The target is an Immunity protein 63 domain-containing protein from Pseudomonadota, or possibly one domain of it: MLNIIEIRQKVSDLGTRIKAPRIYSAIPDMSSGDGTPHVEIIEDEYHYVTSERGSETSRKVTKEIDQLLFWIFEDIIFSMANSFELKNRIQNKDSRRLYFTKEIELFKQINPKWVERKKKKIESILKSVPYDDDADKRVELCIKLTNSGYSSENAYEKACEKYPLPIPDND

The starting binder is a nanobody, numbered sequentially along its chain: QVQLQESGGGLVEAGGSLRLSCLGSGLISSLKTLGWFRQAPGKEREFVASIEWLEGSTNYADSVKGRFTISRDNAKNTVYLQMSSLKPEDTAVYYCAGKGALGGFVWGQGTQVTVSS

Co-folded model of the target and the binder:
Amino acid sequence: MLNIIEIRQKVSDLGTRIKAPRIYSAIPDMSSGDGTPHVEIIEDEYHYVTSERGSETSRKVTKEIDQLLFWIFEDIIFSMANSFELKNRIQNKDSRRLYFTKEIELFKQINPKWVERKKKKIESILKSVPYDDDADKRVELCIKLTNSGYSSENAYEKACEKYPLPIPDND
Amino acid sequence: QVQLQESGGGLVEAGGSLRLSCLGSGLISSLKTLGWFRQAPGKEREFVASIEWLEGSTNYADSVKGRFTISRDNAKNTVYLQMSSLKPEDTAVYYCAGKGALGGFVWGQGTQVTVSS
């Protein structure tokens, strides 16, 4: 079992490989109440916990340090890859395209085993929620039509006629 | 940059059902988790349910498990809360909320749900 100091050191060391902001290695050991994840070490378990204003919103539990570090880096890499995507956004493309590419690139710099896990998660997501390059345009048209007097249902139907939904891959 | 707008609140009799919607606009993909909190008169805001926007994993407060279902429709940028078997204790203002991976909440304006006995 690692203590919080050792966990922070591992996060700092791995984060250097991807140039993660150093503030991200300051893993809290108690709730800050603002949704920032923290680590609790209880007996032989690592708990990765989020809470808001005293209300617990998530608790993930593992005995394995590798699994805890994976959860921590999923959050760090989410923030970094999302920031990269925002700065480099490709108009009329699903933002997840660039996000997932950058996410995998960052995981490769840390741990090859994590890359395969993340690729499988991405494949599962895309089977049920395929890339949708027209999603923002469809929503914008729906709002415009609703504001001009269409019912919400009719506005959505019209928006889908112009910008069809992608078809899920249900193997 | 992300704005959340709730709808679907109202008055319903005990045992009834209600569906809340939360429409996200702007950079909804910057949020890792979306969900619902509620605040009854004189009480602190409390967690109800959450869903991970990309992966679809859900989490529920014990007081609503089995009665409430959270879901999302990525194509509509919308999160839903289906409430069933409603009780007077569920009376509250319900807030849609979103959270980035490293903290920070974005809140909607809230929608009133009133359950009469």

The site spans helical target residues, including D75, F78, R96 and K121, a loop around G35 and strands around E52 and T57. All structures and effects on binding are computed, and none is measured. Each step edits the best design so far, called the incumbent.

The first step is A101L, in CDR3, where the alanine packs against target D75 and F78. The variant is predicted to lower affinity sharply. No reliable bound arrangement emerges, suggesting that there is too little room for leucine.

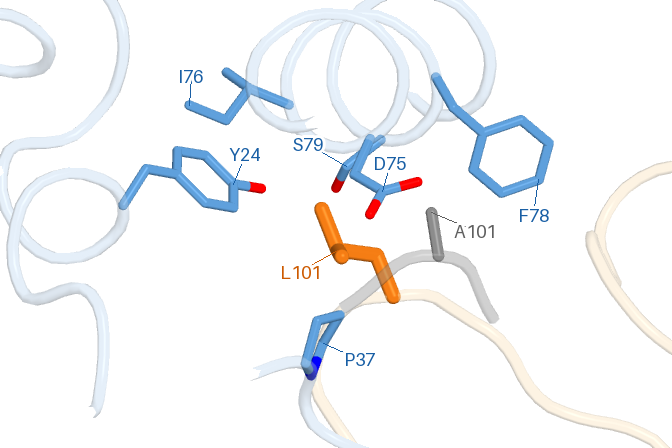
A101L near target D75, I76 and F78, with the old side chain gray, the new one orange and target residues blue. The close-ups each come from a single predicted structure, whose polar contacts are dashed; the description keeps to bonds found in a majority of the models.

The next step pairs L54F and E55V in CDR2. Binder L54 rests on target R96, while E55 touches I125 and forms salt bridges with K118 and K121. Versus the incumbent, the variant is expected to be a much weaker binder. Its placement is uncertain, and the added bulk and lost charge cannot be assessed separately here.

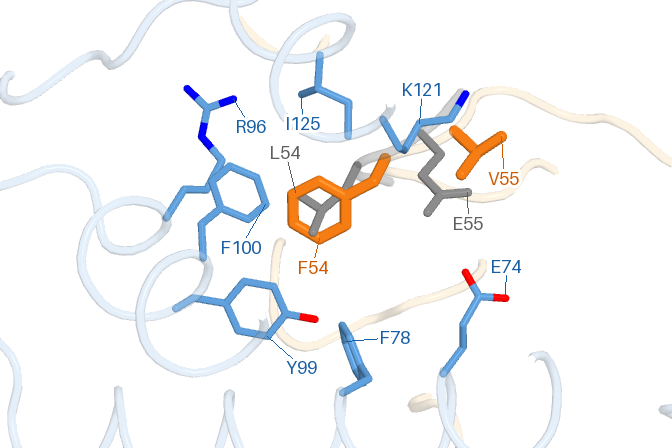
L54F and E55V with target R96, F100, K121 and I125.

L54S shortens the leucine that lies against target R96. This loosens the modelled grip. Serine only grazes target R96 and I125, probably offering too little nonpolar surface.

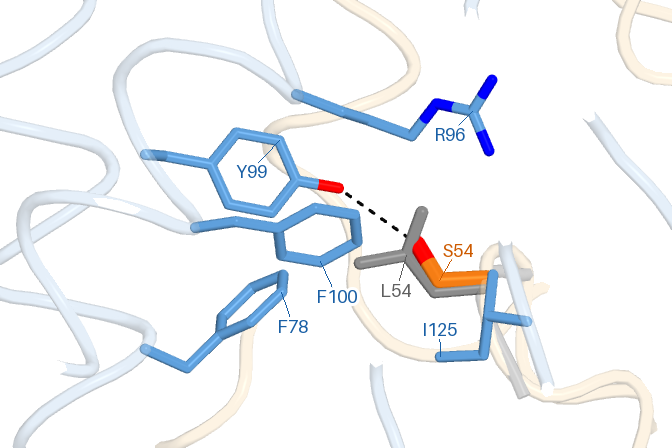
L54S with target R96, F100 and I125.

L31H replaces a CDR1 leucine that just brushes target F78. The variant is predicted to bind better and becomes the incumbent. Histidine makes equally little contact, although binder K99 gains a hydrogen bond to the backbone of target G35. The local contacts do not explain the improvement.

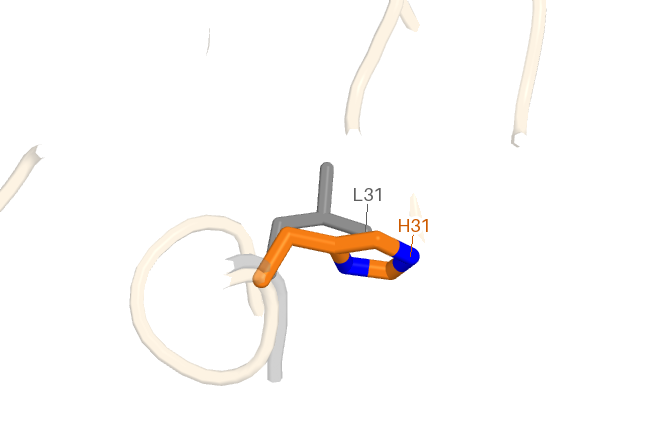
L31H, with no target residue near enough to be drawn.

G26E adds an acid at a CDR1 position with no steady target contact. In the model, it seems to hurt binding badly. Glutamate forms a salt bridge with target R89, but binder L27, F37 and R45 lose contacts with target L86, T57 and E52, respectively. The loop may depend on glycine's conformational freedom.

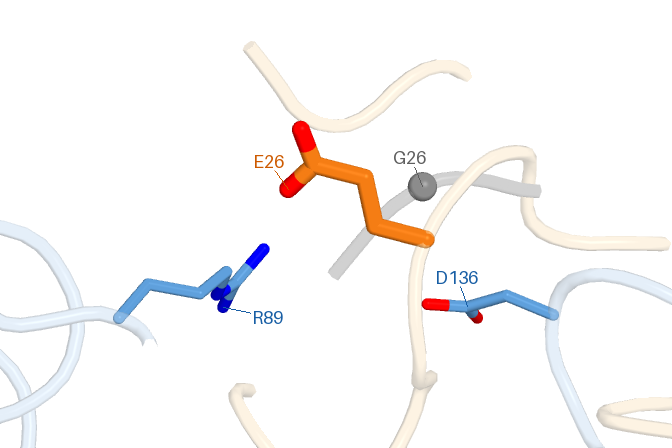
G26E with target R89 and D136.

G103D alters a CDR3 glycine lying lightly along target residues D34 to P37. The predicted loss of affinity is large. Aspartate only skims target D34, binder G104 loses its backbone hydrogen bond to that residue, and binder L102 leaves target S79. Added bulk and like charge beside D34 plausibly disturb the loop.

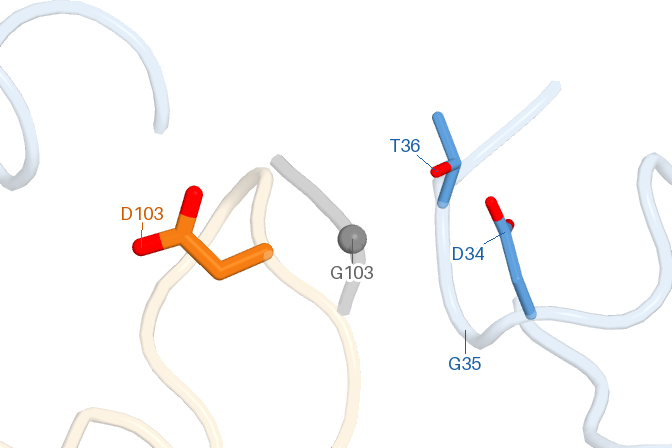
G103D with target D34, G35 and T36.

S29W and S30R together enlarge CDR1 serines that make faint contact with target F78 and N82, and in the case of S29 with S95. The variant is computed to be the stronger binder, and both edits are kept. Tryptophan packs against target F78, N82, S95 and Y99 and hydrogen-bonds to S95. Arginine bonds to N82 through its backbone and lies against L86, which binder L27 vacates. Filling this surface probably outweighs the proximity of positively charged target R89, though neither edit can be credited alone.

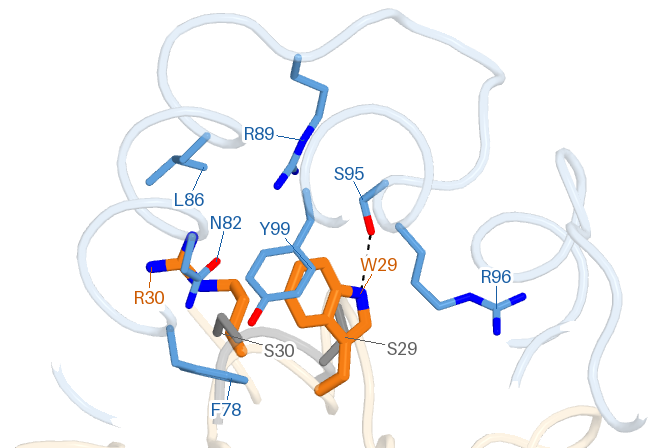
S29W and S30R with target F78, N82, L86, S95 and Y99.

L54Y puts an aromatic ring in place of the leucine on target R96. The modelled grip loosens greatly. Tyrosine hydrogen-bonds to R96 and packs on I125, but binder F37, R45 and F47 lose interactions with the target strands. Given the serine result, this position seems to suit a medium-sized nonpolar residue.

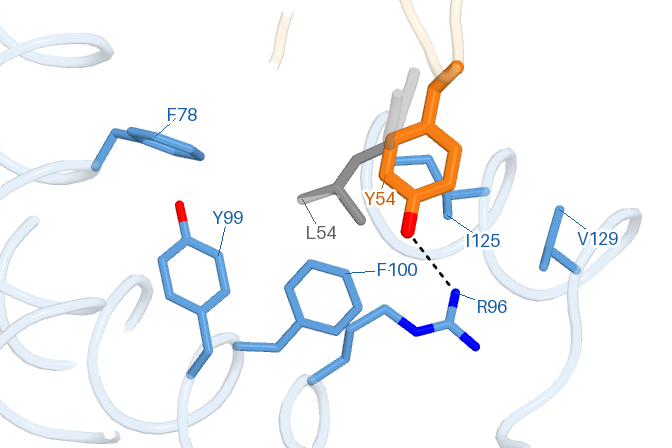
L54Y with target R96, F100 and I125.

R30K and L102D are then combined. Binder R30 contacts target N82 and L86, while L102 nestles among Y24, D75, I76 and S79. The variant is predicted to bind far worse, with no dependable placement. Burying an acid beside target D75 is a plausible cause, but the edits are not separated.

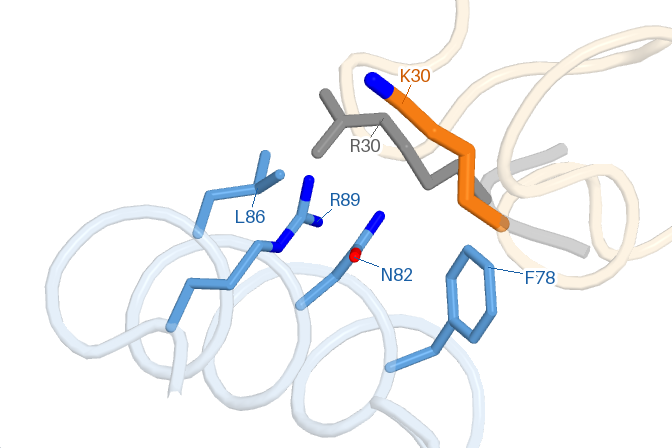
R30K with target N82, L86 and R89.

E55D shortens the acid that pairs with target K118 and K121. This appears very damaging to computed binding. Aspartate packs on target I125 without the salt bridges, and the nanobody shifts, with its W53 settling on target F78 as its W29 departs. Charge alone seems insufficient without glutamate's reach.

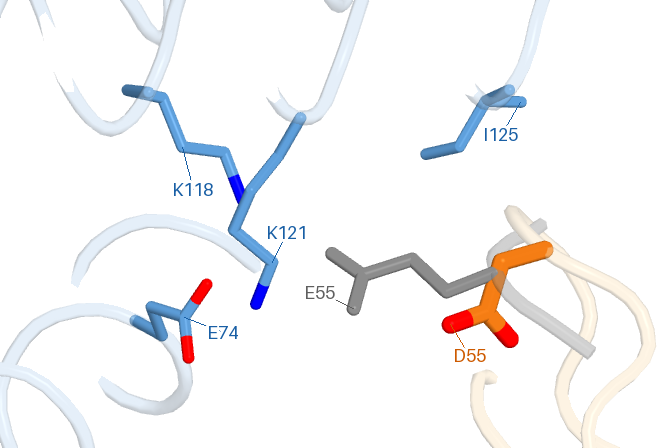
E55D with target K118, K121 and I125.

K32Y and L54M change a CDR1 lysine that bridges to target D75 and packs on F78, along with the leucine on R96. Predicted affinity falls steeply, and no convincing complex is obtained. Losing the salt bridge may matter, but methionine could also contribute.

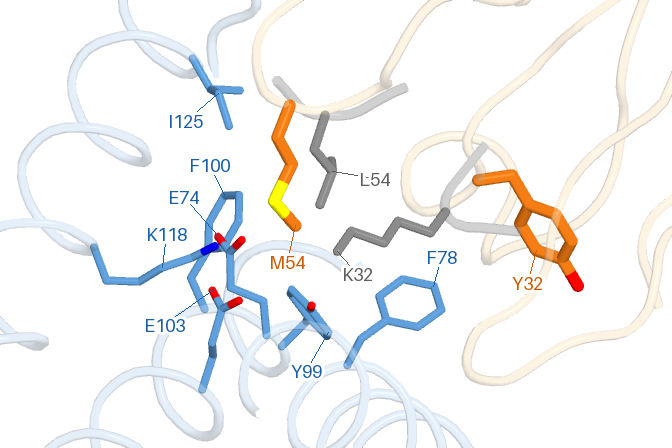
K32Y and L54M with target E74, F78, Y99 and F100.

L102V trims the leucine held among target Y24, D75, I76 and S79. The variant is expected to be much the weaker binder. Of these partners valine keeps only Y24, suggesting that the pocket needs leucine's length as well as its nonpolar character.

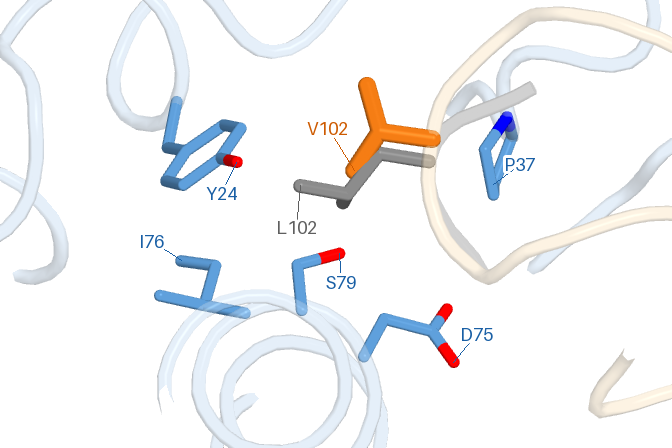
L102V with target Y24, D75, I76 and S79.

E55V, now alone, removes the charge facing target K118 and K121. The modelled hold weakens greatly. Valine scarcely reaches target I125, and binder W29 loses its packing on target F78. As with aspartate, the missing salt bridges are the likely cause.

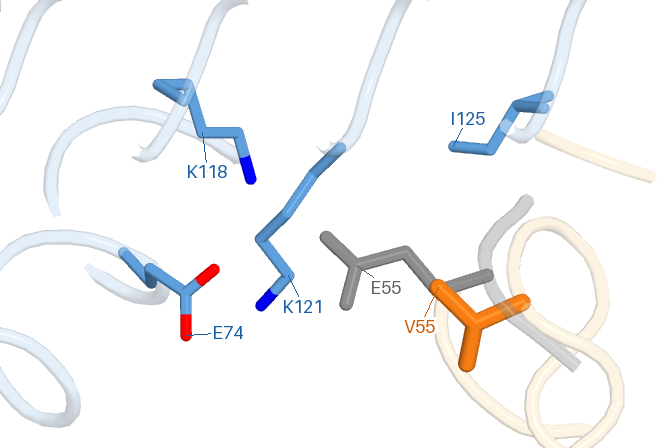
E55V with target K118, K121 and I125.

W29Y exchanges the ring that covers target F78, N82, S95 and Y99. The variant is predicted to bind worse. Tyrosine packs on target R96 instead and lacks the hydrogen bond to S95, so tryptophan's broader ring probably fits this surface better.

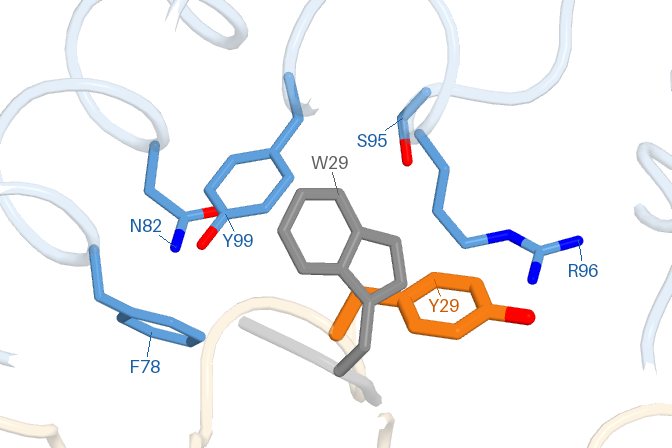
W29Y with target F78, S95, R96 and Y99.

L27Q makes polar a CDR1 leucine that by now leans on target R89. It seems to help computed binding and is retained. Glutamine packs against and hydrogen-bonds to target D136, while binder L54 gains contact with target F100, and binder A75 with target Y156. An amide plausibly suits these charged surroundings better than leucine.

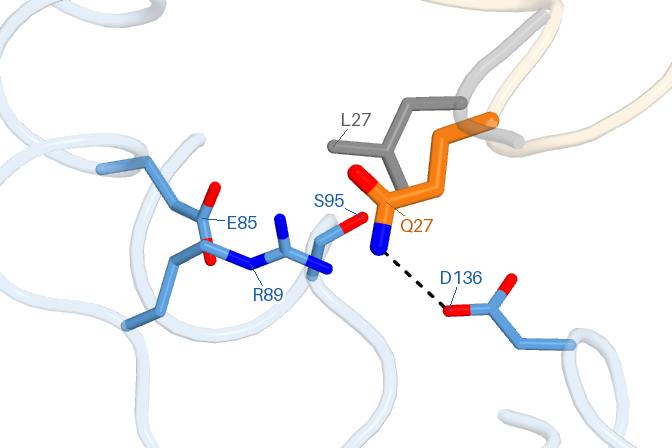
L27Q with target E85, R89 and D136.

The best design carries L27Q, S29W, S30R and L31H, all in CDR1. It has a confidently modelled interface and is predicted to bind far better than the start: QVQLQESGGGLVEAGGSLRLSCLGSGQIWRHKTLGWFRQAPGKEREFVASIEWLEGSTNYADSVKGRFTISRDNAKNTVYLQMSSLKPEDTAVYYCAGKGALGGFVWGQGTQVTVSS

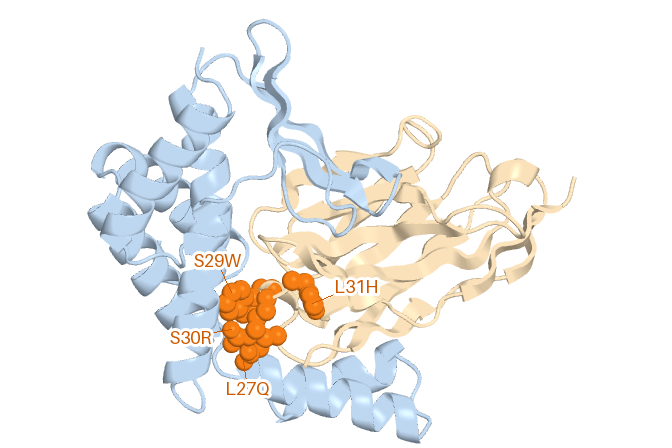
The final complex, with the target pale blue, the binder pale orange and side chains that differ from the start as orange spheres.

The predictions favor a CDR1 with tryptophan at 29 over target F78 and Y99, accompanied by arginine at 30, which in the final model reaches target N82, E85 and L86. They also favor glutamine at 27 facing target D136 and, for unclear reasons, histidine at 31. In CDR2, they prefer leucine at 54 against target R96 and a full-length glutamate at 55 for target K118 and K121. In CDR3, they prefer a small residue at 101 and leucine at 102 to fill the pocket by target Y24 and I76. Binder K32 pairs with target D75, and framework F37, R45 and F47 meet the target strands, though none is tested alone. The models discourage acids in place of binder G26 or G103, a shortened or neutral residue at 55, and serine or tyrosine at 54. They also show that a new salt bridge or hydrogen bond can come with weaker predicted binding when established contacts are lost.